Q: The target is a bacterial DUF3108 domain-containing protein, possibly just one domain of it, and the binder is an 81-residue minibinder.

Target sequence: MRATRIWLWLAVTALIILFTTGKCSAESLRDYYPLHAGDQWQYSIYRKEIGLRDTSYMERKITAIVTFEGKEYFEIKEGDIIFYQRYNASGDTLWEYDKASQREFIKYHVVVNTLEKDVCLPWRFLPDSFEGWISCTSSIDTPAGNFEDAICHIYYRYYETLFGTGRRETLCFARDIRLVRVNNWRVNEIHEISQIVWSLTYAKVNGIEYGIKRTAMANSAWGQIKSVFR

Starting binder: MERIKLDFTVTVDDVDLTFDDFRLVAGKRSPGDYTLFYYEAKDLPLQLDIFAKPKSGLARVDVFYNDGDLVDSFIVPYTEE

The two are predicted to dock like this:
Amino acid sequence: MRATRIWLWLAVTALIILFTTGKCSAESLRDYYPLHAGDQWQYSIYRKEIGLRDTSYMERKITAIVTFEGKEYFEIKEGDIIFYQRYNASGDTLWEYDKASQREFIKYHVVVNTLEKDVCLPWRFLPDSFEGWISCTSSIDTPAGNFEDAICHIYYRYYETLFGTGRRETLCFARDIRLVRVNNWRVNEIHEISQIVWSLTYAKVNGIEYGIKRTAMANSAWGQIKSVFR
Amino acid sequence: MERIKLDFTVTVDDVDLTFDDFRLVAGKRSPGDYTLFYYEAKDLPLQLDIFAKPKSGLARVDVFYNDGDLVDSFIVPYTEE
């Protein structure tokens, strides 16, 4: 009699655990952080501070596949900075290789949200370096397009100062593209607010293009033309 | 998790919202002297960050769009339930 009830409790517990853990899939990370040779992204970066507003541009390209210690990595160039990234075999963990230390670290991995019992977001993935994380979905409008159902991850880093002075970073990823928006809010100890906003202006992912590709010469020419003809 | 009550109105795109238009999603105690509560609007793509400080009885409320763009920021008293 009591052994039957124990088995029923174990079965119910196993079903609950299986149900909650089985809803967060590794395919979500690959879908929102694709890696193909020749992939590229261009962003506008808007910086807002008291008395300063500035827009700059940056590009990321996957330029090669390289091998370190028997493992293949995608080589990603961002100006003079180079990143090396790979998925593990199951695709639920994105590794980055640090060439200086000759070690891998986890860039992103799939997790179940444990901050609140009623939340399990299949698109959650965490960088190692931030305290606190919340995930939501949003429609993101950019020069490269409108991206519905983007996954937006919210990361907090707070200083020990009055009323949560610190940083809030929101990273929004679109299916089959990667990062389409960053909102980085900072509040300093005298309550000055600054903002950095990244917006996708162009992407080429697995041969599919979004937006209009910008060149360094064209960007420079258009910037000078605008200032002359205001 | 502790429940809190705030009294405010924030206007977004000509729509007036109060605390009751948001639902609690998560809360986390900071290493500092505050608790962070995260709320989402029931029917709009809006978020609240609420930094509640028990010693002062005051909370900072930051209102964001879901893409992280700031709508408004203010300080109000709060009560615990």
């Amino acid at each position: 009699m009591r052994a039957t009830r124990i088995w029923l409790w174990l079965a119910v517990t196993a079903l609950i655990i299986l149900f909650t853990t089985g809803k967060c899939s590794a395919e979500s990370l690959r879908d929102y952080y694709p890696l193909h040779a020749g992939d590229q992204w261009q962003y506008s970066i808007y910086r807002k501070e008291i008395g300063l507003r500035d827009t700059s541009y940056m590009e990321r390209k996957i330029t090669a596949i390289v091998t370190f210690e028997g493992k293949e990595y995608f080589e990603i160039k961002e100006g003079d900075i180079i990143f090396y990234q790979r998925y593990n075999a199951s695709g639920d963990t994105l590794w980055e290789y640090d060439k200086a230390s000759q070690r891998e670290f986890i860039k992103y991995h799939v997790v179940v949200n444990t901050l609140e019992k009623d939340v399990c977001l299949p698109w959650r993935f965490l960088p190692d370096s931030f305290e606190g994380w919340i995930s939501c979905t949003s429609s993101i409008d950019t020069p490269a397009g409108n991206f519905e159902d983007a996954i937006c991850h919210i990361y907090y880093r707070y200083y020990e100062t009055l009323f949560g002075t610190g940083r809030r970073e929101t990273l929004c990823f679109a299916r089959d593209i990667r990062l389409v928006r960053v909102n980085n809010w900072r509040v300093n100890e005298i309550h000055e607010i600054s903002q950095i906003v990244w917006s996708l202006t162009y992407a080429k992912v697995n041969g599919i293009e979004y937006g209009i590709k910008r060149t360094a010469m064209a960007n420079s020419a258009w910037g000078q033309i605008k200032s002359v003809f205001r | 998790m502790e429940r809190i009550k705030l009294d405010f109105t924030v206007t977004v795109d000509d729509v007036d919202l109060t605390f009751d238009d948001f639902r609690l999603v998560a809360g986390k105690r900071s290493p500092g002297d505050y608790t962070l509560f995260y709320y989402e609007a029931k029917d709009l793509p809006l978020q609240l960050d609420i930094f509640a400080k028990p010693k002062s009885g005051l909370a900072r409320v930051d209102v964001f769009y879901n893409d992280g763009d700031l709508v408004d920021s203010f300080i109000v008293p709060y009560t615990e339930e």

What is the site like?

A: It is mostly strands, with aromatics such as Y156, Y158 and W185 near the basic R168 and R181, plus a loop bearing L162 and F163. All structures and binding effects here are computed, not measured. Each mutant is compared with the reference, the best design so far.

Q: Quick sanity check on F51L: gain, loss, or wash?

A: A predicted loss. Binder F51, on strand 5, has no steady target contact, whereas leucine packs against target Y158 and F163. Binder L36 also reaches Y158, but binder Y38 loses target I154. The smaller side chain may shift the sheet unfavorably.

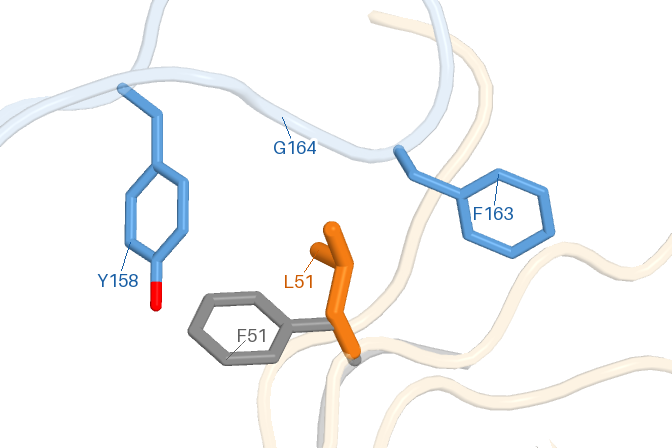
F51L beside target Y158, F163 and G164, with the old side chain gray, the new one orange and target residues blue. Each close-up shows one of several predicted models, with close polar atoms joined by dashes; a bond that most other predictions lack is treated as absent in the text.

Q: True or false: with N66H, the binder no longer binds as well as the reference.

A: True, it is predicted to bind less well. This loop asparagine grazes target C136, T137, S138, C152 and T170. Histidine leaves no reliable pose, perhaps because its ring needs more room.

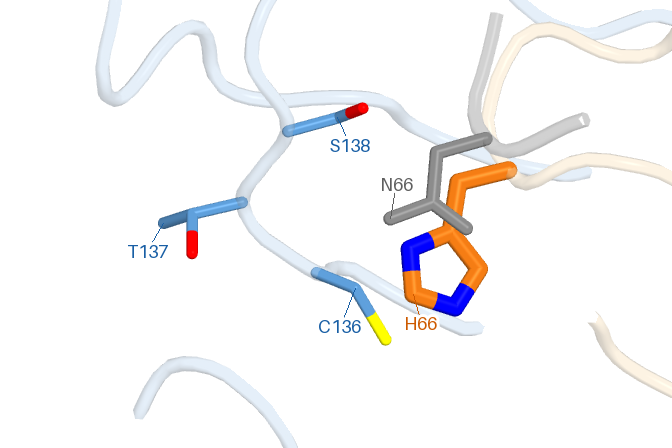
N66H with target C136, T137 and S138.

Q: Does Y38N improve binding, or is it a liability?

A: Neither; it's predicted to be neutral. On strand 4, tyrosine rests against target I134 and I154. Asparagine keeps I134, and packs against and hydrogen-bonds to target Y156. Binder V25, E40 and Q47 gain contacts, but Q47 loses its hydrogen bond to target R168. The changes seem to cancel, and the reference stays.

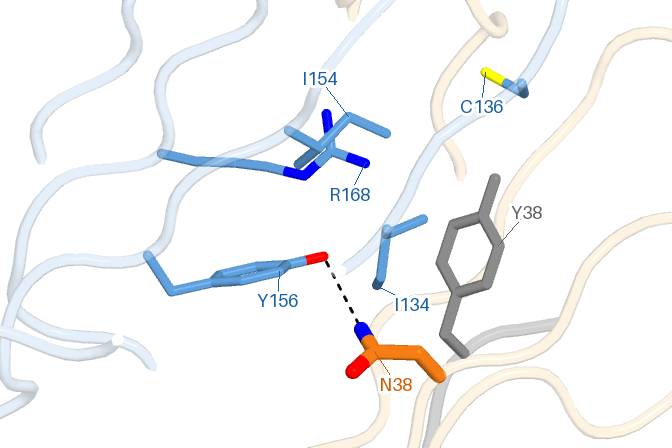
Y38N near target I134, I154 and Y156.

Q: Will K53N let the binder engage the target more strongly?

A: No, about as strongly, by prediction. The strand 5 lysine lies against target L162, which the shorter asparagine only brushes, while binder L36 picks up target Y158. The lysine's contact appears dispensable.

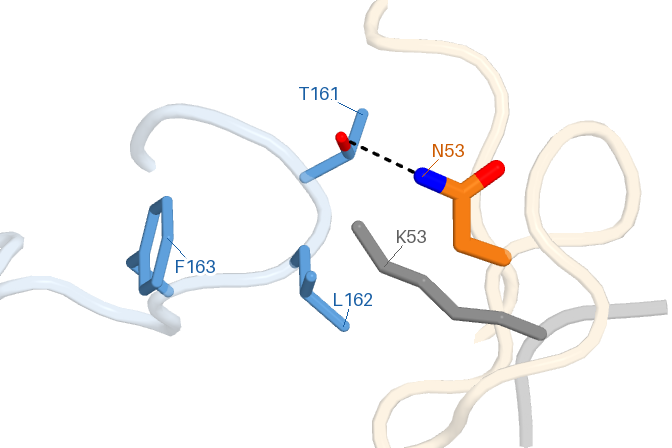
K53N with target T161, L162 and F163.

Q: True or false: compared with the reference, D67Q changes binding very little.

A: False; predicted binding deteriorates. The loop aspartate forms a salt bridge with target R181 and a backbone hydrogen bond to target N183. Glutamine is longer and uncharged, and gives no dependable pose, plausibly because it cannot make that bridge.

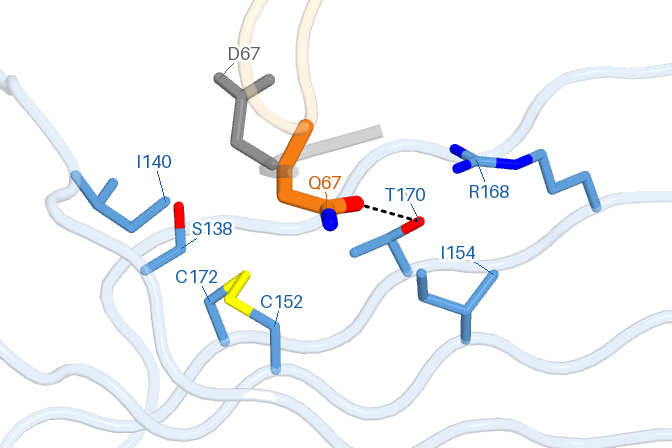
D67Q among target S138, I140, R168 and T170.

Q: Quick check on Y34I: gain, loss, or wash?

A: A computed wash. The loop tyrosine packs against target Y158, and isoleucine meets target T161 instead. A ring seems unnecessary here, but the reference keeps it for now.

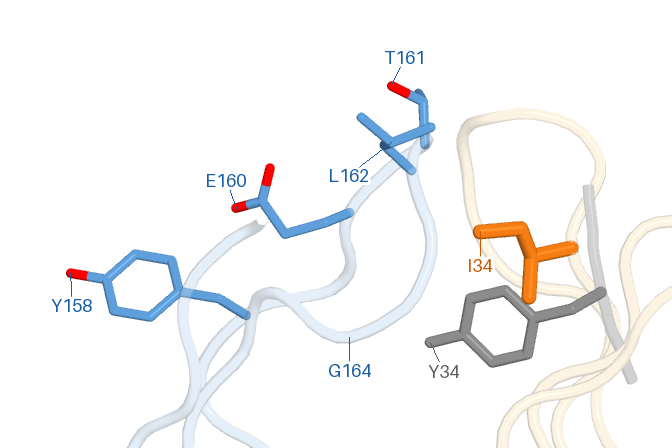
Y34I near target Y158, E160 and T161.

Q: True or false: with K53Y and G68R, the binder no longer matches the reference.

A: True, predicted binding is far worse. Binder K53 had touched target L162, and the backbone of loop residue G68 had hydrogen-bonded to target W185. Now no pose is trustworthy. Arginine could strain the loop or repel the target's arginines, but the tyrosine may also be responsible.

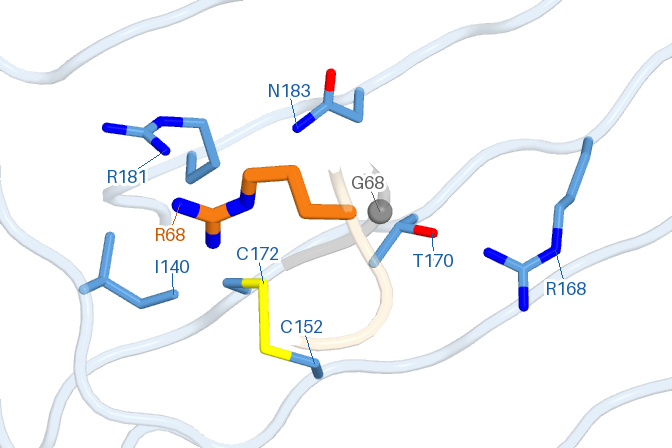
G68R, with the mutant laid onto the earlier design's pose, near target R168, R181 and N183.

Q: Does D67Y improve binding, or is it a liability?

A: It's a large predicted liability, with no convincing pose. Like glutamine, tyrosine removes the charge that pairs with target R181, and its bulk may explain the steeper drop.

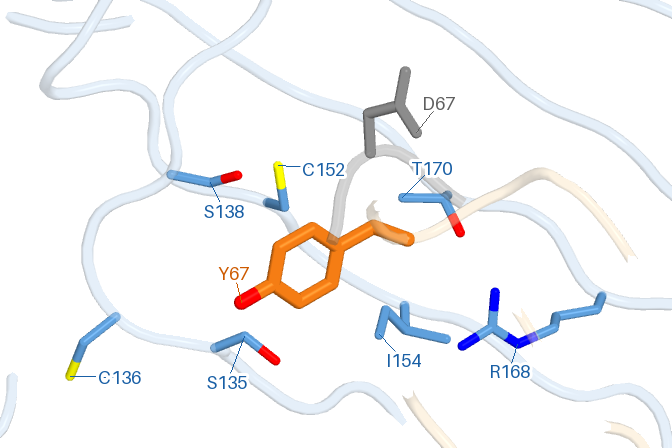
D67Y among target C136, S138, I154 and R168.

Q: Will D69N let the binder engage more strongly?

A: No, about as strongly in the model. Aspartate and asparagine both hydrogen-bond to target Q195, so this loop position seems to manage without a charge. The reference is unchanged.

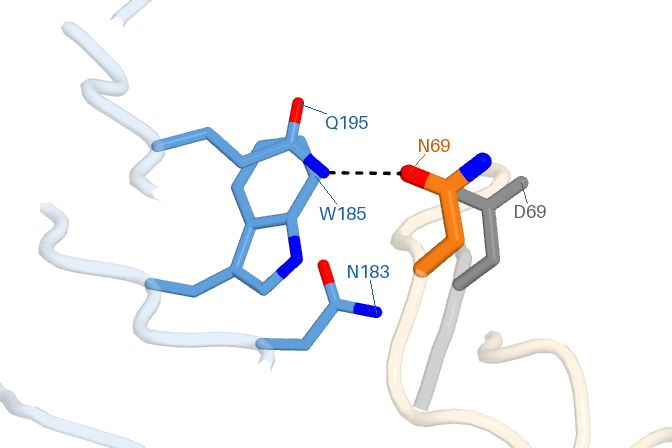
D69N with target N183, W185 and Q195.

Q: True or false: R60L with F64L changes binding very little.

A: False; computed binding deteriorates sharply. On strand 6, binder R60 packs against target F163, and binder F64 against target R168 and W185. With both leucines, the binder cannot be placed reliably. Leucine lacks arginine's reach and phenylalanine's flat face, and either loss could matter.

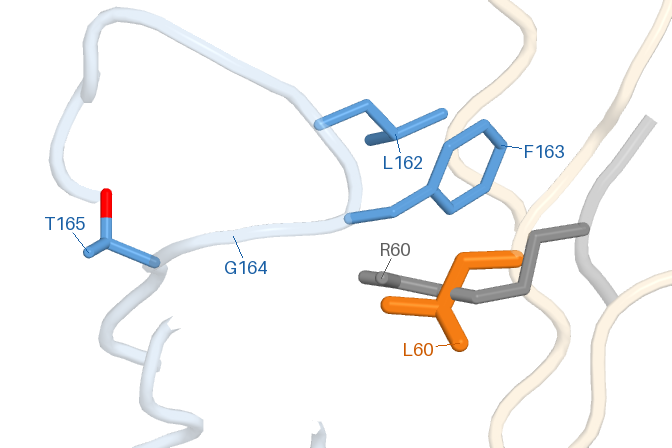
R60L beside target L162, F163 and G164.

Q: Quick check on Q47N: gain, loss, or wash?

A: A predicted gain, and this mutant becomes the reference. Both amides on strand 5 hydrogen-bond to target R168, so the contacts don't explain it. The shorter side chain may give up less flexibility in making that bond.

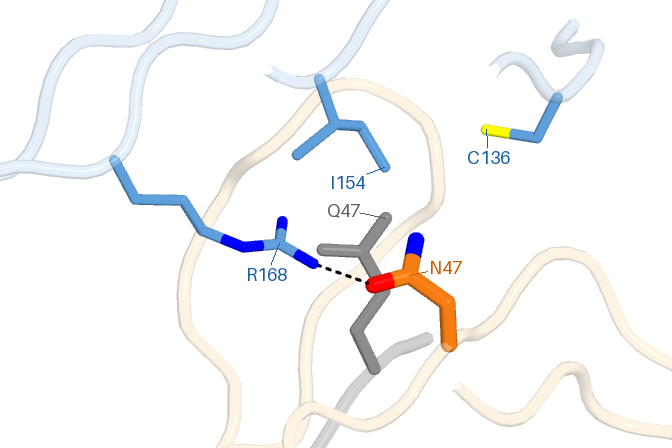
Q47N with target C136, I154 and R168.

Q: True or false: with L48I, the binder no longer binds as well as this reference.

A: False; it is expected to bind just as well. Neither strand 5 side chain steadily touches the target, which fits a neutral swap, although binder Y34 and L36 gain packing against target Y158. Leucine stays.

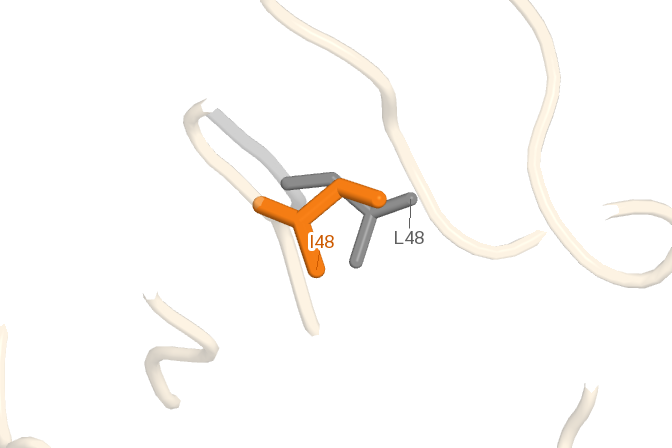
L48I, with no target residue close enough to draw.

Q: Do D62W and G68Q improve binding, or are they a liability?

A: They're a severe predicted liability. Binder D62, on strand 6, has no steady contact, while G68 supplies its backbone bond to target W185. The mutant has no credible pose. Both mutants replacing G68 fare badly, suggesting that the loop needs glycine's flexibility, but each carries a second substitution, here a bulky tryptophan.

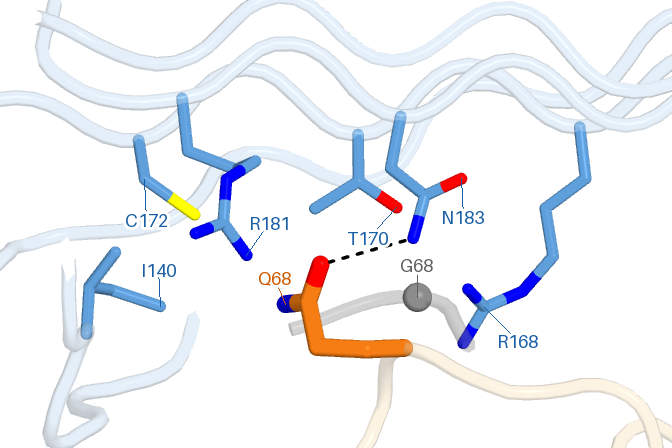
G68Q near target R168, R181 and N183.

Q: Will Y34I with L70S let the binder engage more strongly?

A: Yes, more strongly by prediction, and both enter the reference. Binder Y34, by now resting on target T161, becomes an isoleucine that skims target E160. Loop residue L70 had packed against target W185, and serine hydrogen-bonds to it instead. Binder D62 also settles against W185, while G68 loses its backbone bond there. Y34I alone was neutral earlier, which points toward serine, but L70S is never tested alone.

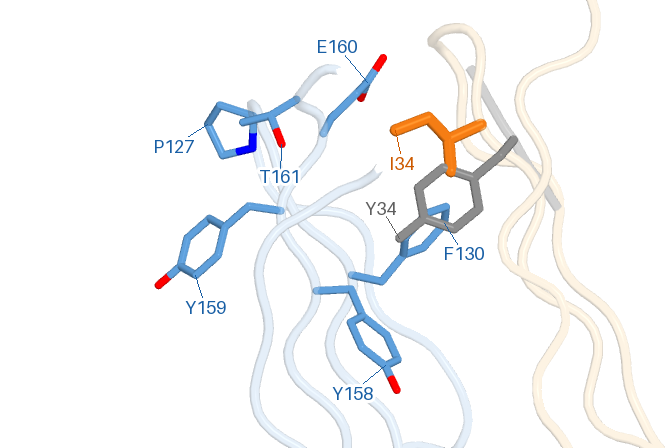
Y34I near target Y158, E160 and T161.

Q: True or false: E2L with G57K changes binding very little.

A: True, as modelled. Neither position 2, in a loop, nor position 57, on strand 6, holds a steady contact before or after. Binder I34 gains target T161 and binder R60 hydrogen-bonds to the backbone of target L162, without evident benefit. Neither substitution is kept.

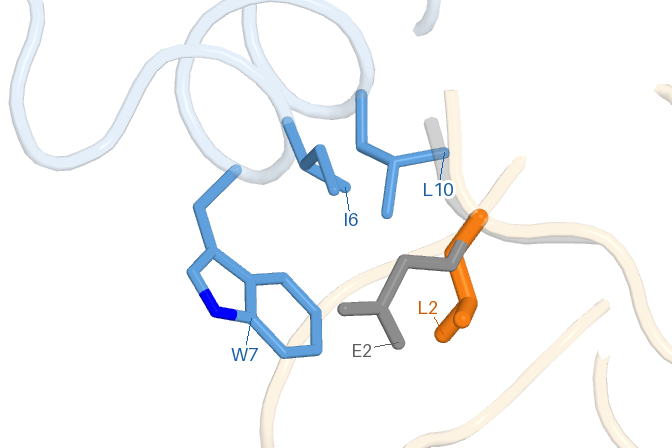
E2L, with the old binder laid onto the new pose, near target I6, W7 and L10.

Q: Which design is best overall?

A: The one carrying Y34I, Q47N and L70S. It is predicted to bind far better than the start, with a confidently modelled interface.

Final binder: MERIKLDFTVTVDDVDLTFDDFRLVAGKRSPGDITLFYYEAKDLPLNLDIFAKPKSGLARVDVFYNDGDSVDSFIVPYTEE

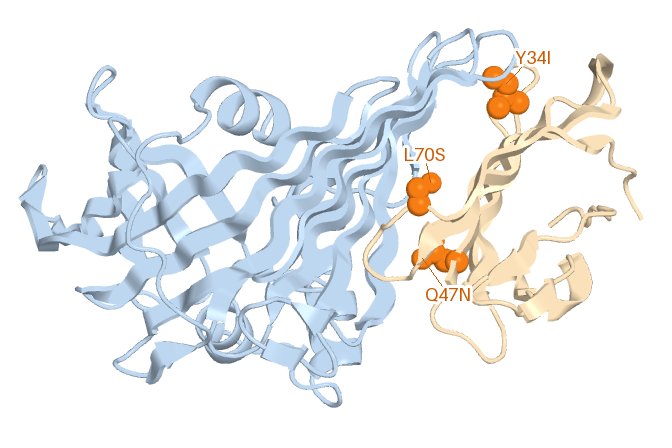
The final complex, with the target pale blue, the binder pale orange and side chains that differ from the start as orange spheres.

Q: What does this target want from a binder?

A: The predictions favor hydrophobic strand residues against its nonpolar surface: binder L36 on target W123, Y156 and Y158, binder F51 on target Y158 and F163, and binder F64 on target R168 and W185. Binder L58 and I75 also cover target F163, while binder R60 hydrogen-bonds to that loop's backbone.

Around the target's arginines, they favor short polar or acidic side chains. Binder N47 hydrogen-bonds to R168, and binder D49 and D67 form salt bridges with R168 and R181, respectively. In the binder's loop, they also favor asparagine at 66, probably glycine at 68, a hydrogen-bonding group at 69 for target Q195, and probably serine at 70 for target W185.

Binder positions 34, 38, 48 and 53 tolerate some change. The predictions argue against enlarging residues 66 to 68, removing the charge at 67, putting leucine at 51, or replacing R60 and F64 together with leucines.